A phenylalanine, set on a helix beside a leucine and an arginine, marks this site on SsrA-binding protein, which helps bacteria rescue stalled ribosomes. The binder is a helical minibinder of 94 residues. Every structure and outcome here is predicted by computation, and none is measured.

Target sequence: MNDRIVGRNRKALFKYQIMSRIEAGLVLKGSEVKSLRGGHVGFEDSYAIIRNGEVFLRSLHIAGYDKARGGGHDPVAERKLLLKRHEIRKLEQKVLQKGVTLIPMTVYFKDGWAKVELALATGKRKYDKRRAIMEREQKRDLARVQKMKKRWTG

Starting binder: DEMEEYLNFLENLKNTLEQIKEEAKKDLYSSYTDLQIKELIDDLIVLIKMAKKKAKTTKDPKKRKFFEKIYKEAKELLEEVKKFKEELKKAQAQ

In silico complex, binder last:
């Protein structure tokens, strides 16, 4: 079995808080498979939507394959994703939440089949986490200064 | 903002390791698990280099301490990932 990662959406790791991930099958034309095996995938502005109980990946760029006979493919064609029915239902509930999006993180081959790792992602982190980290460091600095002053004056 | 992006990256990598650990418990070690660990290590190395550079070049003392903390935590996580990888290799060799 020749498992291989074709591409990763590293920019998403900076931009989003990743809440959870799930593997989906990626339905491709023959020319798209050949292009992906060459490493020609782009993630910019890609996302998934759920429509009528099915999941679709939008704006994933798979470069054209010049040697395709009978025509190639649209590099940014909408592509169907394969997931179990109960998985789709869970995703539907979560994407109804404001600010929650489905983002492709990784495109890969597993057991000979094209797969995509989908992430439930939000663009907003809770302000409290960042503030708490900064405040914790500030409190420790203040405690050290106050402890030093007490020693010298006491 | 830039500090938010670095924190976000670090926290996402922490969560990635936890997800890999949970999957490994359920599904046994696979060749895809090796790829996931390799990619996580690469991402951590990138974060370590970026945070180290920011800690050296940032003038604001509070921001410098923040990037120093990100650097330290990323290094600790990288060591945790390497130890987990070795544990998986030993279990697979049985």
């Amino acid at each position: 079995m020749n498992d291989r990662i074709v591409g990763r959406n590293r920019k998403a790791l900076f931009k989003y808080q990743i809440m959870s991930r799930i593997e989906a099958g990626l339905v491709l034309k023959g020319s798209e498979v050949k292009s992906l095996r060459g490493g020609h995938v782009g993630f910019e502005d890609s996302y998934a939507i759920i429509r009528n109980g099915e999941v679709f990946l939008r704006s994933l760029h798979i470069a054209g394959y010049d040697k395709a006979r009978g025509g190639g493919h649209d590099p940014v064609a909408e592509r169907k994703l394969l997931l179990k029915r109960h998985e789709i239902r869970k995703l539907e509930q979560k994407v109804l939440q404001k600010g929650v999006t489905l983002i492709p993180m990784t495109v890969y081959f597993k057991d000979g089949w094209a797969k995509v790792e989908l992430a439930l992602a939000t663009g907003k982190r809770k302000y409290d986490k960042r503030r708490a980290i900064m405040e914790r460091e500030q409190k420790r600095d203040l405690a050290r200064v106050q402890k030093m002053k007490k020693r010298w004056t006491g | 903002d830039e500090m938010e992006e670095y924190l976000n990256f670090l926290e996402n990598l922490k969560n990635t390791l936890e997800q890999i650990k949970e999957e490994a418990k359920k599904d046994l070690y696979s060749s895809y698990t090796d790829l996931q660990i390799k990619e996580l290590i690469d991402d951590l190395i990138v974060l370590i280099k970026m945070a180290k550079k920011k800690a050296k070049t940032t003038k604001d003392p509070k921001k410098r301490k923040f990037f120093e903390k990100i650097y330290k935590e990323a290094k600790e996580l990288l060591e945790e990932v390497k130890k987990f990888k070795e544990e998986l290799k030993k279990a697979q060799a049985q």

Each round changes one binder residue in the baseline, the best design so far.

Round 1. What does F9W, in the binder's first helix, do?

Result: Predicted affinity falls sharply. Phe9 rests against target Arg10, Leu13 and Phe14, whereas the tryptophan variant cannot be placed reliably. The larger ring may not fit this patch.

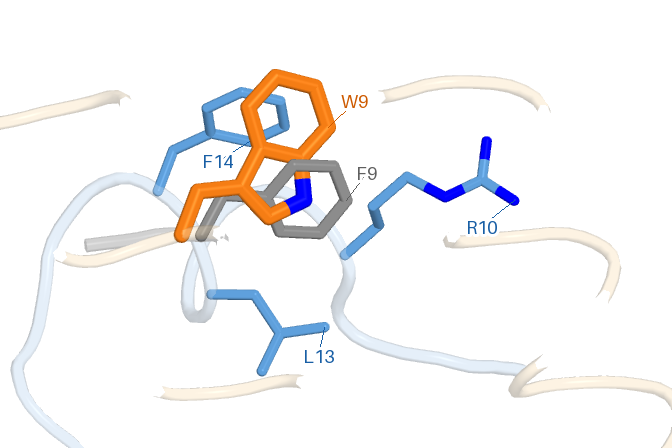
F9W laid onto the earlier pose, with the old side chain gray, the new one orange, and target Arg10, Leu13 and Phe14 blue. Only one of the repeated predictions is pictured each time, with dashes for its possible hydrogen bonds; the text follows the consensus of the predictions, so the two can differ.

Round 2. How does Y32F, in the second helix, fare?

Result: Predicted affinity rises, and Y32F enters the baseline. Tyr32 lies against target Ile5 and Tyr108; Phe32 meets Asp3, Tyr108 and Lys110. Shedding the hydroxyl may let the ring settle better. Elsewhere, binder Phe9 gains a backbone hydrogen bond to target Leu13, while binder Asn8 loses its bonds to Leu13 and Tyr16.

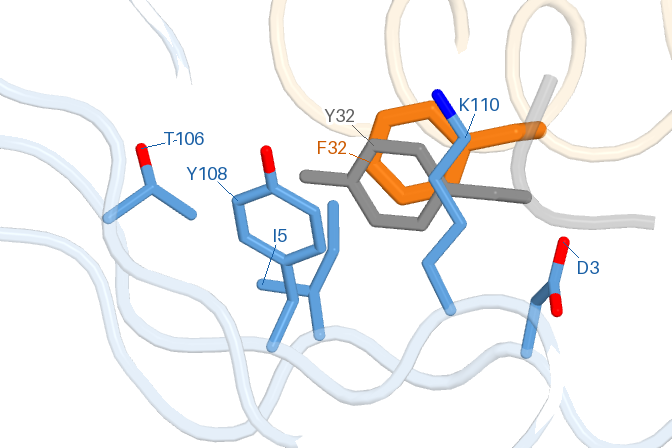
Y32F with target Asp3, Ile5, Tyr108 and Lys110.

Round 3. What follows from D1N, at the binder's amino terminus?

Result: Predicted affinity holds level, so the baseline stands. Asp1 has no lasting contact and Asn1 only grazes target Arg130, suggesting that this charge matters little.

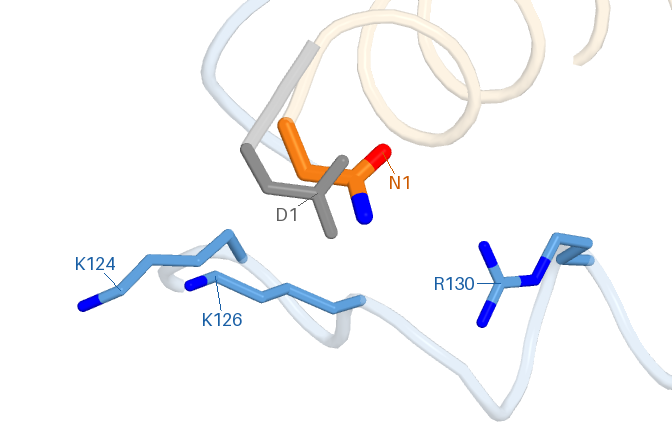
D1N with target Lys124, Lys126 and Arg130.

Round 4. What happens when D42E lengthens an acid on the second helix?

Result: There is little predicted difference, and Asp42 stays. It brushes target Arg8 and Arg10, while Glu42 forms a salt bridge with Arg8. The added contact brings no evident benefit.

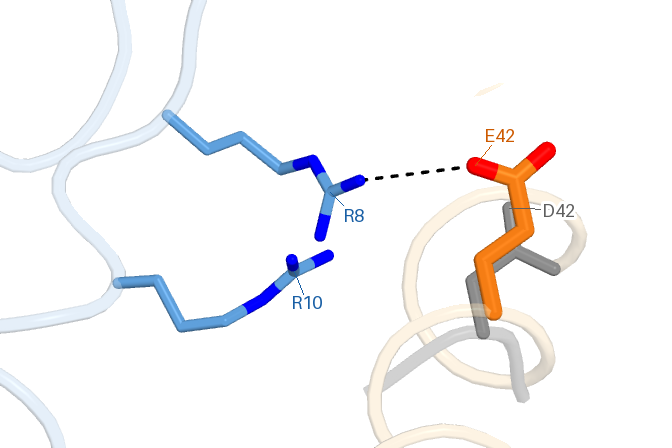
D42E with target Arg8 and Arg10.

Round 5. And D42Y, an aromatic ring at the same position?

Result: Predicted affinity is about the same, and the change is dropped. Tyr42 leans on target Arg10, but the binder shifts and its Met3 and Leu7 lose contact with target Lys129, Arg130 and Ile133. Gain and loss may cancel.

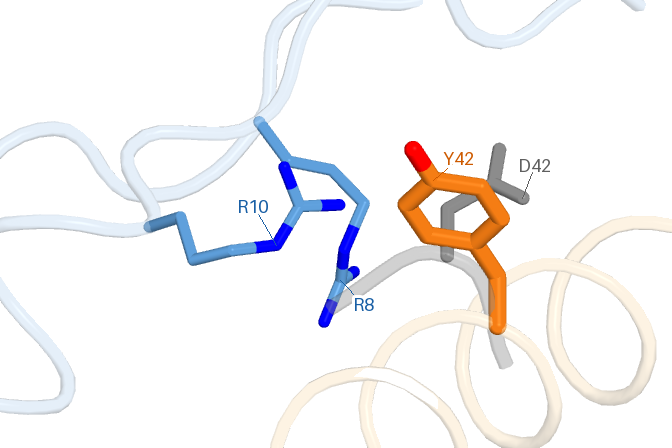
D42Y with target Arg8 and Arg10.

Round 6. What is the effect of E4S, early in the first helix?

Result: Predicted affinity hardly moves, leaving the baseline as it is. Glu4 skims target Lys124 and Arg125, and Ser4 touches Arg130 instead. Binder Leu7 and Gln19 lose packing, which may offset any gain.

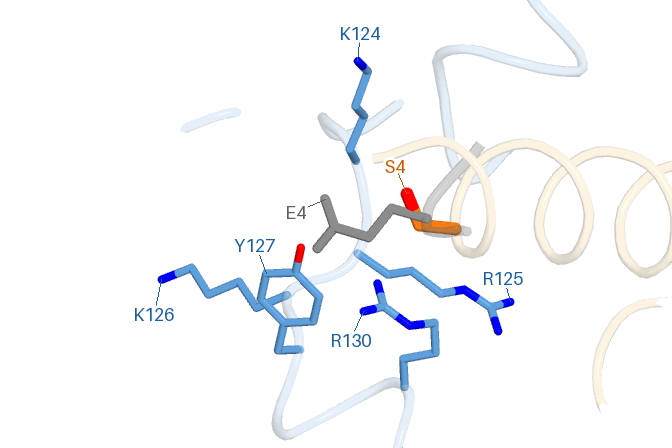
E4S with target Lys124, Arg125 and Arg130.

Round 7. How does E4H compare with the baseline?

Result: The two are about level in predicted affinity, so Glu4 remains. His4 turns a glancing contact into packing against target Arg125 and Lys126. With glutamate, serine and histidine faring alike, the position appears permissive.

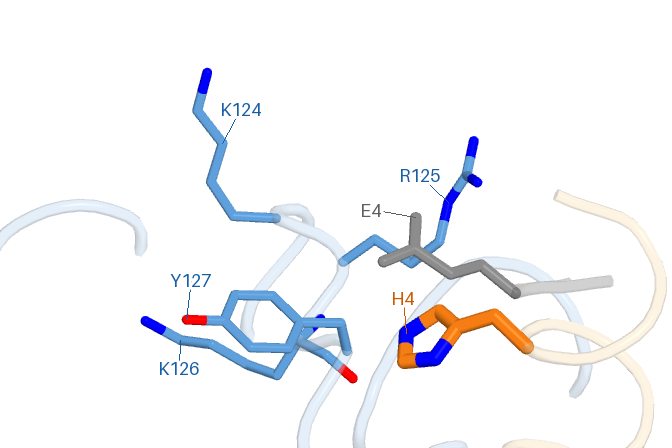
E4H with target Lys124, Arg125, Lys126 and Tyr127.

Round 8. What comes of F66V, in the third helix?

Result: Predicted affinity is essentially unchanged, and Phe66 is retained. Its ring lies against target Arg130, Ile133 and Met134, while valine makes no stable contact. The pose shifts and binder Asn8 regains hydrogen bonds to the backbone of target Leu13 and Tyr16, perhaps compensating.

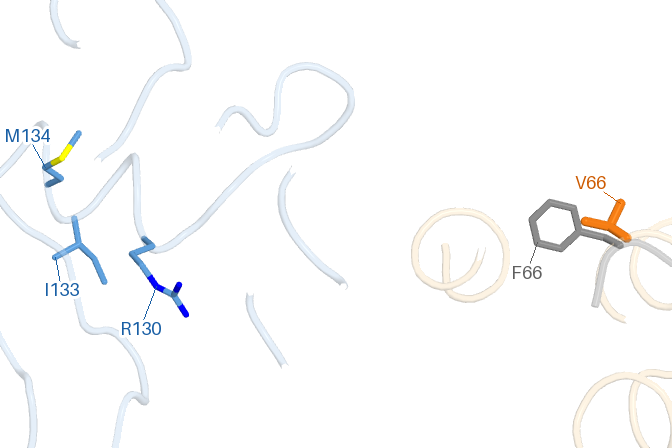
F66V with target Arg130, Ile133 and Met134.

Round 9. What if K72R exchanges one positive side chain for another on that helix?

Result: No real change in affinity is predicted, and the baseline stands. Lys72 forms a salt bridge with target Asp141, whereas Arg72 finds no steady partner. That bridge seems to contribute little.

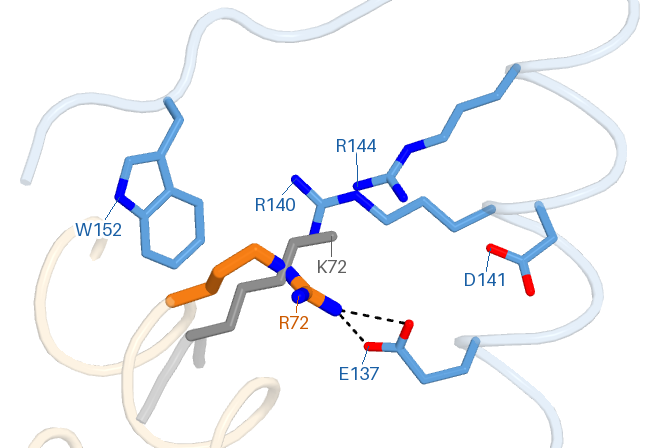
K72R with target Glu137, Arg140, Asp141 and Arg144.

Round 10. What if K72I removes the charge?

Result: Predicted affinity again stays level, and Lys72 is kept. Ile72 makes no lasting contact in place of the bridge, and binder Leu7, Gln19 and Phe66 lose some packing. Both replacements suggest that pairing with target Asp141 is dispensable.

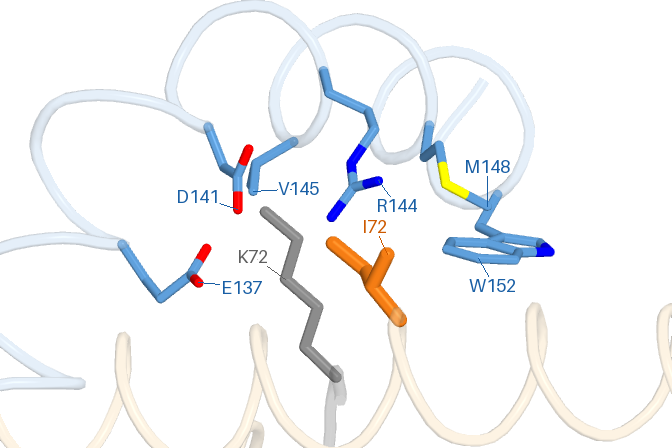
K72I with target Asp141, Val145 and Met148.

Round 11. Back on the first helix, how does F9Q fare?

Result: Predicted affinity falls steeply, and the change is discarded. Phe9 covers target Arg10, Leu13 and Phe14, but with glutamine no dependable pose emerges. A polar amide probably suits this largely nonpolar patch poorly.

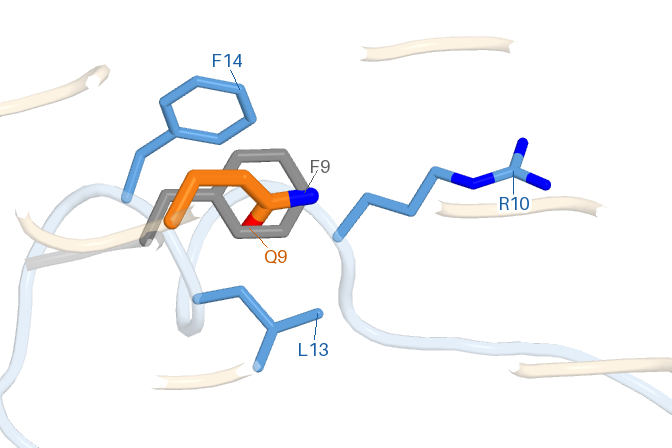
F9Q with target Arg10, Leu13 and Phe14.

Round 12. What does D43Y do on the second helix?

Result: A large fall in predicted affinity keeps Asp43 in the baseline. The aspartate forms salt bridges with target Arg8 and Arg10. Tyr43 lies against both, and Leu13 too, but neutral packing apparently cannot replace charge pairing.

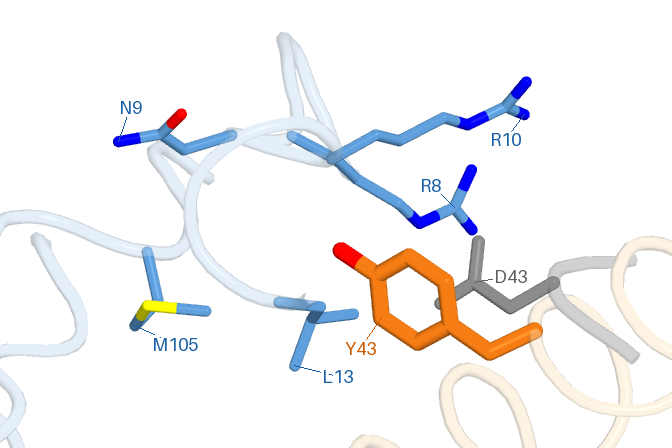
D43Y with target Arg8, Arg10 and Leu13.

Round 13. What happens with F9M?

Result: Predicted affinity rises, and F9M joins Y32F in the baseline. Like Phe9, Met9 contacts target Arg10, Leu13 and Phe14 and shares a backbone hydrogen bond with Leu13, so these contacts alone do not explain the gain. A flexible, nonpolar chain may fit more comfortably, without tryptophan's bulk or glutamine's polarity.

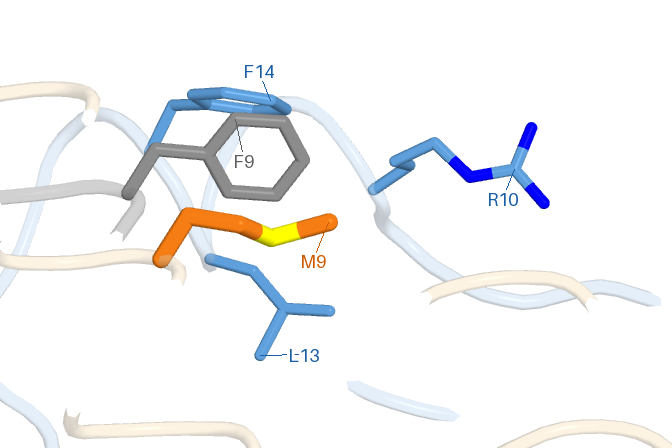
F9M with target Arg10, Leu13 and Phe14.

Round 14. What is the effect of E39T, in the second helix?

Result: The change brings a rise in predicted affinity and is carried forward. In the baseline, Glu39 lies against target Ile5 and Arg8; Thr39 touches only Arg8. The binder shifts, its Tyr6 reaching target Phe14 and its Asn8 regaining bonds to the backbone of Leu13 and Tyr16, while its Phe32 leaves target Ile5 and Tyr108. The shorter side chain may help by permitting this new seating.

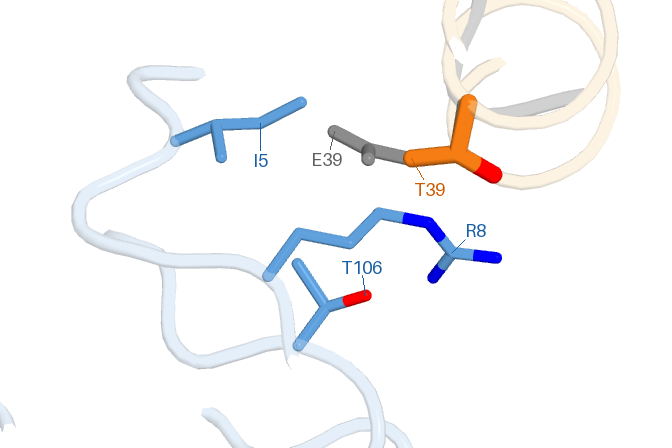
E39T with target Ile5, Arg8 and Thr106, the old binder laid onto the new pose.

Round 15. How does D43V fare?

Result: Predicted affinity falls a long way, and Asp43 stays. It bridges to target Arg8 and Arg10 and touches Leu13, whereas the valine variant has no trustworthy placement. As with tyrosine, the lost negative charge is the likely cause.

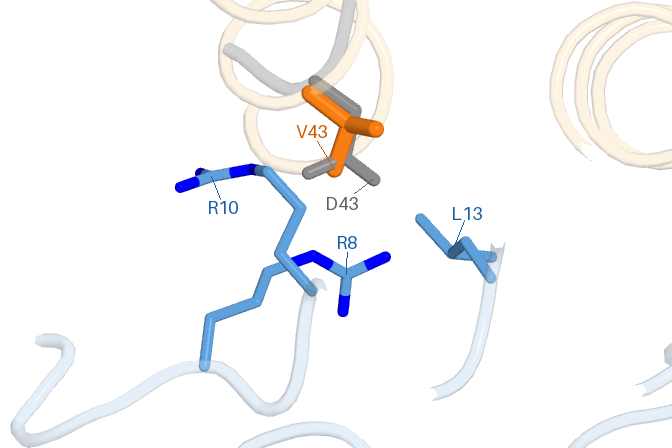
D43V laid onto the earlier pose, with target Arg8, Arg10 and Leu13.

The best design overall is F9M/Y32F/E39T, with predicted affinity far above that of the start.

Final binder: DEMEEYLNMLENLKNTLEQIKEEAKKDLYSSFTDLQIKTLIDDLIVLIKMAKKKAKTTKDPKKRKFFEKIYKEAKELLEEVKKFKEELKKAQAQ

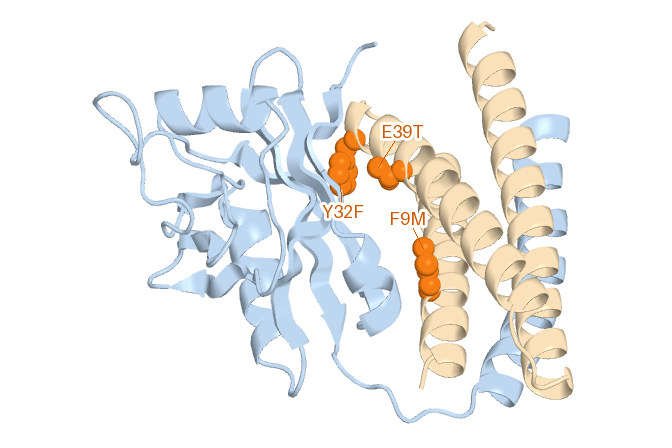
The final complex, with the target pale blue, the binder pale orange and the side chains changed by F9M/Y32F/E39T as orange spheres.

The predictions favor a binder anchored around target Arg8, Arg10, Leu13 and Phe14. Binder position 9 does best with a nonpolar side chain of moderate size, methionine ahead of phenylalanine, and position 43 with an aspartate that pairs with both arginines. Phenylalanine is preferred to tyrosine at 32, where it ends up against target Arg21, Ile22, Glu23 and Glu117, and threonine to glutamate at 39. Binder Asn8 and Asn12 hydrogen-bond to the target backbone between Leu13 and Ile18 and look worth preserving, though neither is varied here.

The changes tried at binder positions 1, 4, 42, 66 and 72 make little predicted difference, even when they add contacts. The choices to avoid, on these predictions, are a bulkier or polar residue at 9 and an uncharged one at 43.